# Shaping a minibinder against a DinB-like protein

A lone tryptophan, flanked by a histidine and an arginine on the same helix, marked the binding site on this DinB-like domain-containing protein. Around it lay further histidines and arginines, and loops bearing proline and tyrosine. Everything said here about structure and binding came from computed predictions, not measurements.

Target sequence: MDSIAFITDCLAQVHLRLMATCDDLSSEQLVWRPAPTANNIGFILWHLVRNEDARVTNTGKLDADLWATGSWHEKFGQPATAPDPGDRMGLRGLAIPSLDVLVGYAEAVHQRTLGYLADLTPDSLDKLPDPARPEYDVSGSLRHLITHKNNHHGQIDYLRGLQDEFWDLPRGTGVVLA

Starting binder, 66 residues: MSAFENPEYDEYLRLLKEAAKRGDDEDAAFWLWVIDFFFGRDAEDLLGMYPDEDDAFKDFLRRNIR

Co-folded model of the target and the binder:
């Protein structure tokens, strides 16, 4: 297994677990918080998927993220681009959309990530997405993508377990074979 | 058009660095959120990208790896 195949396998496994963990969540479960300052599942899922979209776009020097080109921002009731810095007080909290919107965005972003990875070779991992930042290469970005998604899956899984008395991750979701 | 073609990124990064330097963790966390949301760069990414930056900035980022 080369390094690209290994990275692809890691991301496919995390995605399968993430989708299984989010399956059939109610709108009430998506917005539930264990404490006033804690994140809910809907926010964490949106955050990790949005980060993946922007990360792959920047790491791969793609023309635009799916947030904009797929009009996903409209389905979330959010801006397509960053606001002016002076408009800080105009920023709003995230409205958590339906599970179907969240999962749809997650799946679209995952398929785009797979398309990006399919065009890589092991030599691609040493390339610099930004030549002015020589200590941040493709390998570092993709390693962080794996650890970031897996960490947030764990947060979602734990939050679901606080709400579903007998929650356990469905068997067989941990194995993805090439 | 990468996220780096947005002229506001440099301004958000400047605001984050200034807030961290003055110890305003709430303000710094806000600008970190903006950078993460619109440009896909969280605290761990920024640490890797700006290793030669001020210690206050880097210490803020280390406390905010999520």
């Amino acid at each position: 297994m080369d390094s690209i195949a290994f990275i692809t396998d890691c991301l496919a496994q995390v995605h399968l677990r993430l989708m299984a963990t989010c399956d059939d969540l109610s709108s009430e479960q998506l917005v539930w918080r264990p404490a006033p300052t804690a994140n809910n599942i809907g926010f964490i899922l949106w955050h990790l998927v949005r980060n993946e979209d922007a990360r792959v776009t920047n790491t791969g020097k793609l023309d635009a993220d799916l947030w904009a080109t797929g009009s996903w921002h409209e389905k979330f009731g959010q801006p397509a681009t960053a606001p002016d810095p002076g408009d800080r007080m105009g920023l709003r909290g995230l409205a958590i959309p339906s599970l179907d919107v969240l999962v749809g965005y997650a799946e679209a972003v995952h398929q785009r990530t797979l398309g990006y990875l399919a065009d890589l070779t092991p030599d691609s991992l040493d390339k610099l997405p930004d030549p002015a930042r020589p200590e941040y290469d493709v390998s570092g970005s993709l390693r962080h993508l794996i650890t970031h998604k897996n960490n947030h899956h764990g947060q979602i899984d734990y939050l679901r377990g606080l709400q579903d008395e007998f929650w356990d991750l469905p068997r067989g979701t941990g194995v993805v074979l090439a | 058009m990468s996220a780096f073609e947005n002229p506001e990124y440099d301004e958000y990064l400047r605001l984050l660095k200034e807030a961290a330097k003055r110890g305003d963790d709430e303000d710094a966390a806000f600008w970190l959120w903006v950078i993460d949301f619109f440009f896909g760069r969280d605290a761990e990414d920024l640490l890797g990208m700006y290793p030669d930056e001020d210690d206050a900035f880097k210490d803020f980022l280390r406390r905010n790896i999520r």

Binder helix 1 rested against the target loop around Pro85, helix 2 crossed target Trp46 and His47, and helix 3 met target Tyr136 and His144. Each trial mutated the binder and was compared with the baseline, the best design up to that point.

## Trial 1: Asp36→Thr

Asp36, in binder helix 2, lay against target His47 and hydrogen-bonded to target Asn51. Its replacement by threonine was disfavored by the calculation.

The variant could not be placed on the target with confidence, so its contacts were unknown. A neutral, branched side chain was probably a poor substitute for a carboxylate among these polar groups.

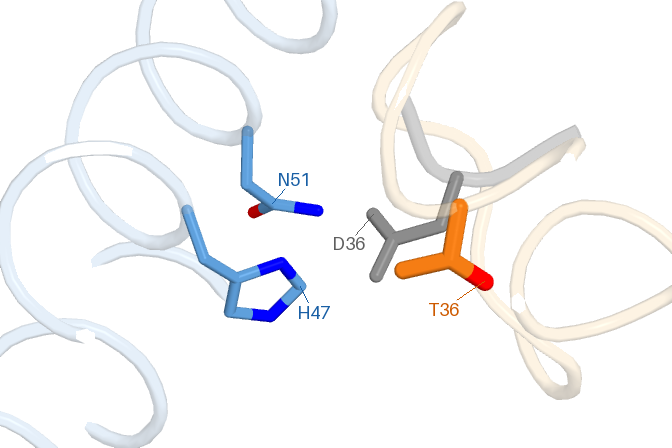
Asp36→Thr beside target His47 and Asn51, with the old side chain in gray, the new one in orange and target residues in blue. Here and below, any dashes link polar atoms that lie close in one sampled model; some don't hold up in repeat predictions, and the text doesn't count them.

## Trial 2: Glu11→Arg

In helix 1, Glu11 only grazed target Pro85. Reversing its charge left predicted binding about the same, and the mutation was not kept.

Arginine made fuller contact with that proline, but a proline ring offers no charged partner, which may be why it added little.

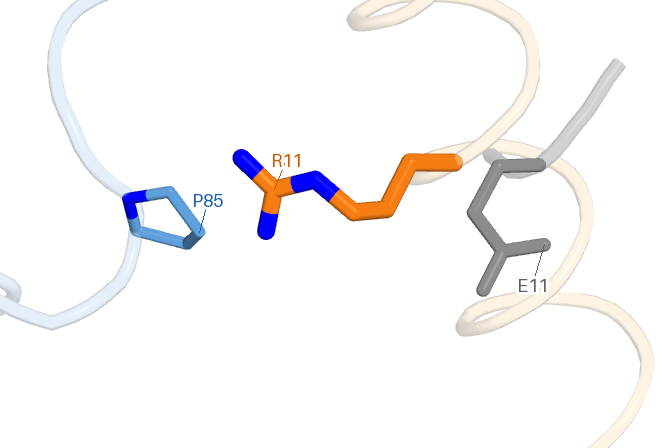
Glu11→Arg next to target Pro85.

## Trial 3: Phe38→Tyr/Arg41→Leu

Phe38 in helix 2 rested on target Ala82 and Pro83, while Arg41, in the following loop, scarcely reached target Asn51 and Asn58. The double mutant scored above the baseline and replaced it.

Tyr38 kept the old contacts and added target Leu91. Leu41 settled against target Tyr136, as did binder Phe4. Broader nonpolar contact was a plausible reason, although neither mutation was tested alone.

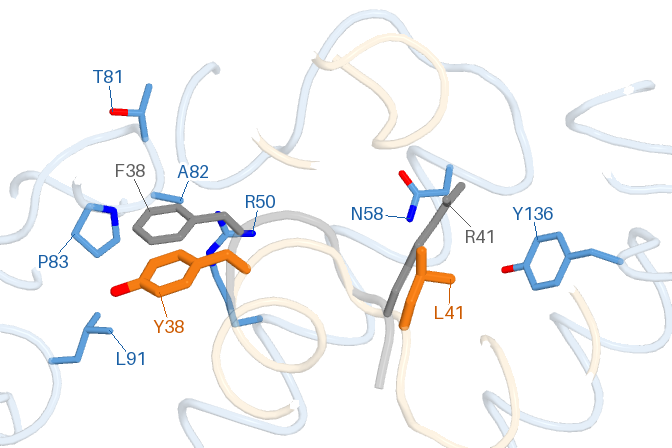
Phe38→Tyr/Arg41→Leu among target residues including Asn58, Ala82, Pro83, Leu91 and Tyr136.

## Trial 4: Phe30→Tyr/Asp42→Gln

Phe30 in helix 2 touched target Arg88 and Leu91, and the binder loop residue Asp42 hydrogen-bonded to target His144. Together, the mutations were predicted to impair binding, and both were dropped.

Tyr30 retained target Arg88 but not Leu91, and Gln42 exchanged the hydrogen bond for contact with target His148. Either loss may have outweighed a new backbone hydrogen bond between binder Gly48 and target Glu135.

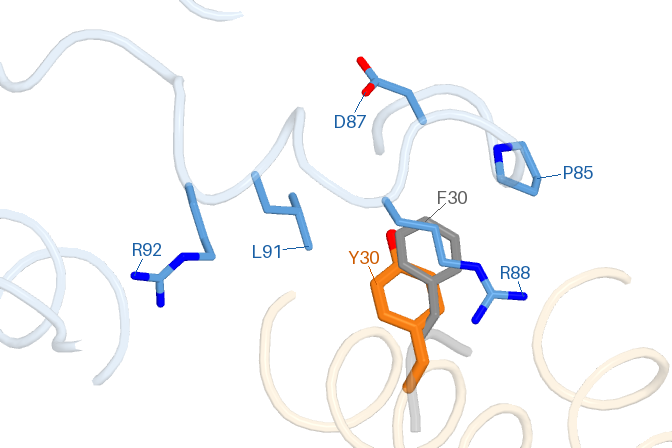
Phe30→Tyr with target Pro85, Asp87, Arg88, Leu91 and Arg92.

## Trial 5: Asp45→Phe

From helix 3, Asp45 formed a salt bridge with target Arg55, hydrogen-bonded to target His144 and leaned on target Tyr136. Phenylalanine here was computed to be unfavorable.

No reliable model of this complex emerged. A phenyl ring can replace neither polar interaction, and its bulk may also have been hard to accommodate.

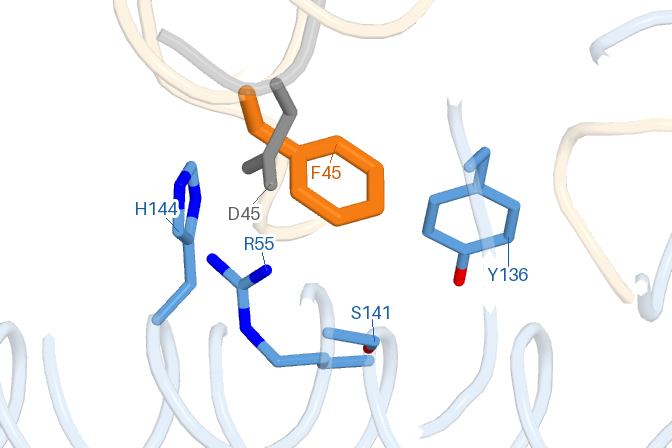
Asp45→Phe with target Arg55, Tyr136, Ser141 and His144.

## Trial 6: Trp33→Glu

In the baseline, Trp33 of helix 2 lay across target Phe43 and Leu91. The change to glutamate was predicted to boost binding and was carried forward.

Glu33 still touched target Leu91 and formed a salt bridge with target Arg92. Glutamate's methylene groups can rest on a nonpolar neighbor while its tip pairs with a positive charge, a combination that apparently suited this spot better than a large ring.

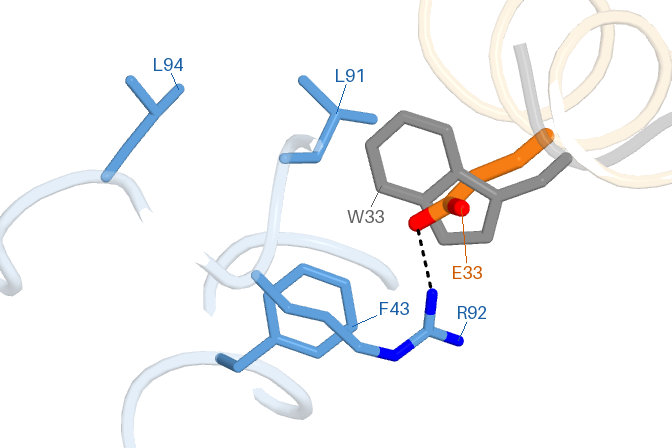
Trp33→Glu near target Phe43, Leu91, Arg92 and Leu94.

## Trial 7: Ser2→Glu

Ser2, in the binder's N-terminal loop, sat against target Asn58. The glutamate variant scored about level with the baseline, so serine stayed.

Glu2 formed a salt bridge with target Lys61, but binder Phe4 lost contact with target Pro129 and Asp130. These changes may have canceled, and an ion pair near a flexible chain end is often worth little.

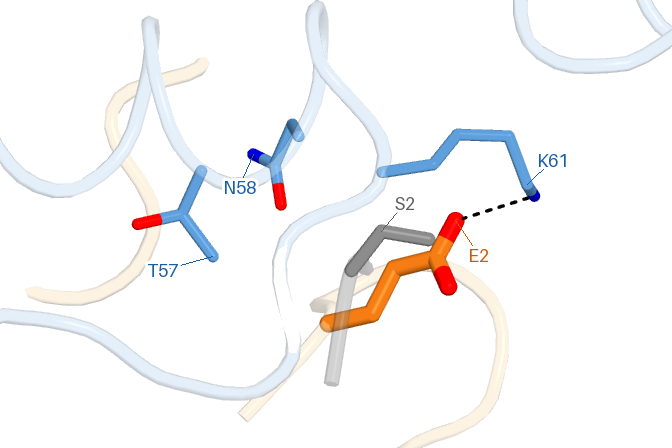
Ser2→Glu alongside target Thr57, Asn58 and Lys61.

## Trial 8: Phe37→Ile

Phe37 projected from helix 2 toward the target's Phe43, Trp46, His47, Arg50 and Leu91. Isoleucine was strongly favored by the calculation and entered the baseline.

Ile37 touched a narrower patch of the target, made up of Trp46, His47 and Arg50. Meanwhile, binder Asp36 gained a hydrogen bond to target His47, and binder Phe30 gained contact with target Leu91. The smaller side chain probably let the helix seat better, which suggested that fit mattered more than the breadth of one residue's contacts.

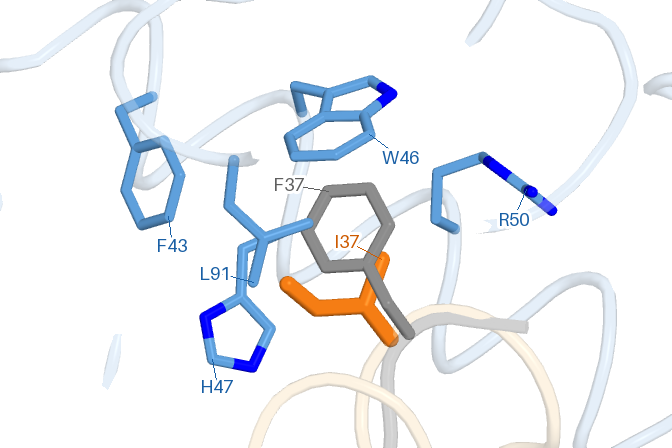
Phe37→Ile facing target Phe43, Trp46, His47, Arg50 and Leu91.

## Trial 9: Tyr38→Arg/Phe39→Ala

Tyr38 by now nestled among the target's Trp46, Arg50, Thr81, Ala82, Pro83 and Leu91. Its helix 2 neighbor Phe39 made a backbone hydrogen bond to target Asn58. The pair of mutations scored below the baseline.

Ala39 preserved the backbone bond. Arg38 touched target Thr81 and hydrogen-bonded to the backbone of target Ala80, but it gave up most of the ring's packing and brought positive charge close to target Arg50. Binder Glu33 also lost its salt bridge, and binder Asp36 some hydrogen bonding. Arginine seemed the likelier cause, though an effect of Ala39 could not be excluded.

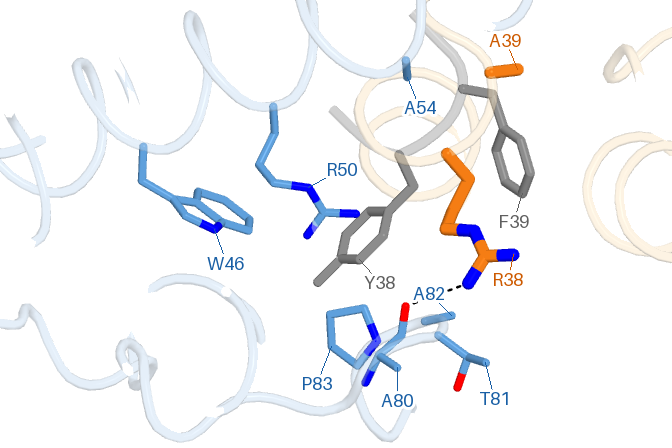
Tyr38→Arg/Phe39→Ala with target Trp46, Arg50, Ala54 and the stretch from Ala80 to Pro83.

## Trial 10: Glu44→Leu

Glu44 in helix 3 paired with target Arg143 and both touched and hydrogen-bonded to target His144. The calculation was essentially indifferent to leucine, and glutamate remained.

Leu44 kept only the packing against that histidine. The lost polar interactions may have contributed little, as is common where water competes for them.

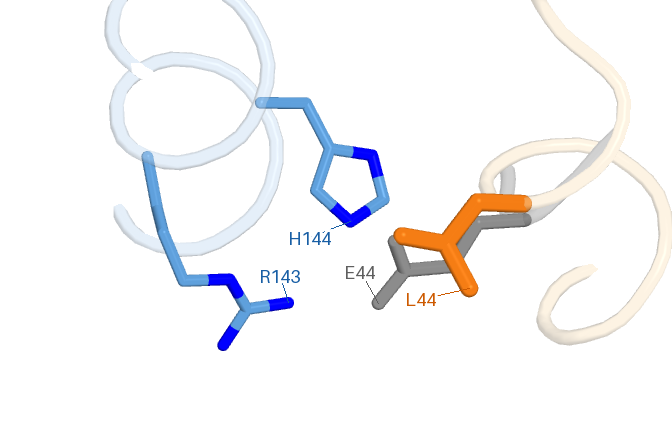
Glu44→Leu beside target Arg143 and His144.

## Trial 11: Phe30→Arg

Phe30, resting on target Arg88 and Leu91, was this time mutated alone. Predicted binding hardly changed, and the baseline stood.

Arg30 hydrogen-bonded to the backbone of target Pro85, while binder Val34 took up contact with target Leu91. These substitutes may have compensated for the ring, which appeared dispensable.

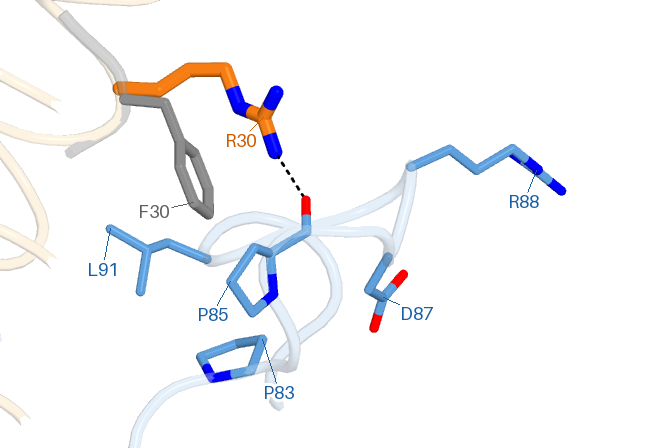
Phe30→Arg amid target Pro83, Pro85, Asp87, Arg88 and Leu91.

## Trial 12: Tyr12→Leu

Tyr12 extended from helix 1 onto target Ala82. Leucine in its place was predicted to diminish binding.

Leu12 made only glancing contact with that alanine. It was probably too short to span the gap to the target loop, and new contacts elsewhere did not make up the difference.

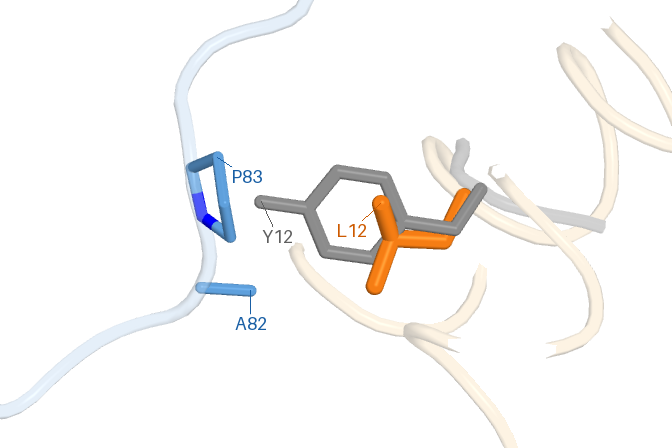
Tyr12→Leu opposite target Ala82 and Pro83.

## Trial 13: Ile37→Val

Ile37 sat against target Trp46, His47 and Arg50, and valine shortened it by one carbon. This mutation was disfavored by the calculation, so isoleucine was retained.

Val37 touched the same residues, but the salt bridges from binder Glu33 to target Arg92 and from binder Asp42 to target Arg55 disappeared, and binder Tyr38 left target Trp46. Taken with trial 8, this suggested a narrow size preference, with phenylalanine too large and valine too small.

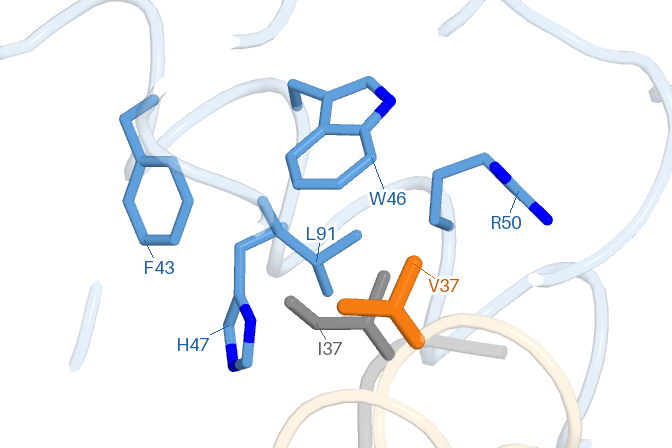
Ile37→Val with target Phe43, Trp46, His47, Arg50 and Leu91.

## Trial 14: Phe4→Tyr

In the binder's N-terminal loop, Phe4 contacted target Asp130, Arg133 and Tyr136. Adding a hydroxyl to its ring was computed to be unfavorable.

Tyr4 lay instead against target Asn58, Pro129 and Asp130, and binder Leu41 lost target Tyr136. The hydroxyl may have shifted the ring and loosened the nonpolar cluster around that target tyrosine.

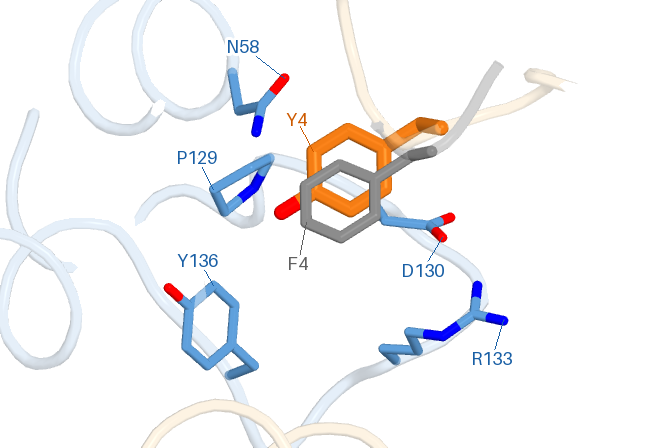
Phe4→Tyr near target Asn58, Pro129, Asp130, Arg133 and Tyr136.

## Trial 15: Gly48→Ile

Lacking a side chain, Gly48 in helix 3 merely brushed target Glu135. Isoleucine was predicted to improve binding and was kept.

Ile48 lay against target Glu135 and Tyr136, and binder Asp45 gained a hydrogen bond to that tyrosine. The side chain probably filled vacant space, and replacing glycine may also have steadied the helix.

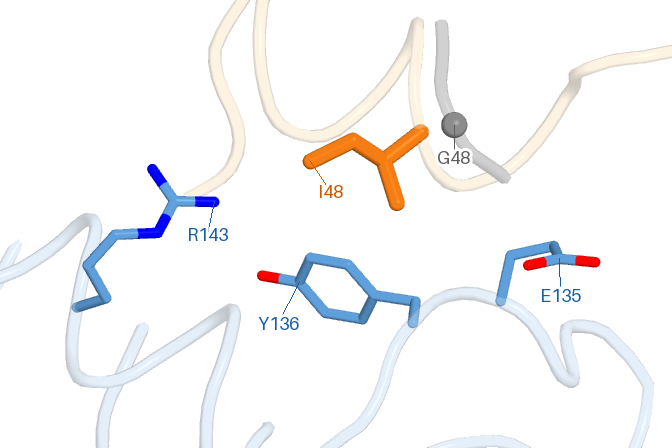
Gly48→Ile beside target Glu135, Tyr136 and Arg143.

## The combined design: Trp33→Glu/Phe37→Ile/Phe38→Tyr/Arg41→Leu/Gly48→Ile

The best design overall carried the mutations of trials 3, 6, 8 and 15. It scored far above the starting binder, and its interface was predicted with confidence.

Final sequence: MSAFENPEYDEYLRLLKEAAKRGDDEDAAFWLEVIDIYFGLDAEDLLIMYPDEDDAFKDFLRRNIR

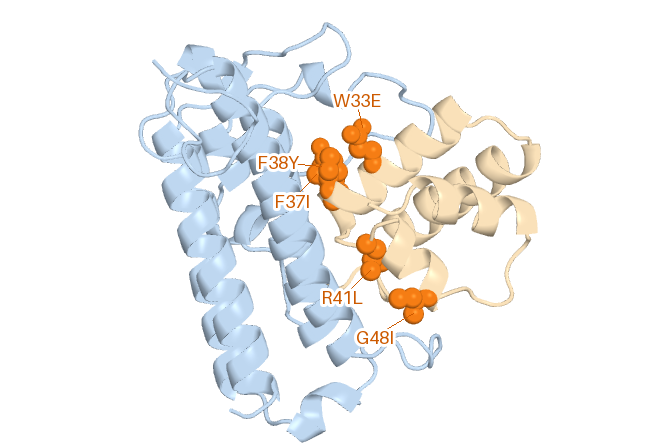
The whole final complex, with the target in pale blue, the binder in pale orange and side chains that differ from the start as orange spheres.

## What the predictions favored

Binder helix 2 carried the center of the interface. The predictions favored a medium-sized aliphatic residue, Ile37, against target Trp46, His47 and Arg50, with the aromatic Tyr38 beside it. Acidic side chains suited the surroundings: Asp36 toward target His47 and Asn51, Glu33 toward target Arg92 and, from helix 3, Asp45 toward target Arg55. Near the target loop bearing Tyr136, the preferred design placed nonpolar Phe4, Leu41 and Ile48, while Tyr12 reached the target loop around Ala82. Tyr38 and Leu41 were shown to be favorable only as a pair.

The calculations argued against a larger or smaller residue at binder position 37, threonine at 36, phenylalanine at 45, leucine at 12 and a hydroxyl on Phe4. They also disfavored Tyr30 combined with Gln42, and probably positive charge at 38, close to target Arg50. Binder positions 2, 11, 30 and 44 each tolerated a very different side chain without predicted gain, so an added contact or salt bridge was not in itself a reason to keep a mutation.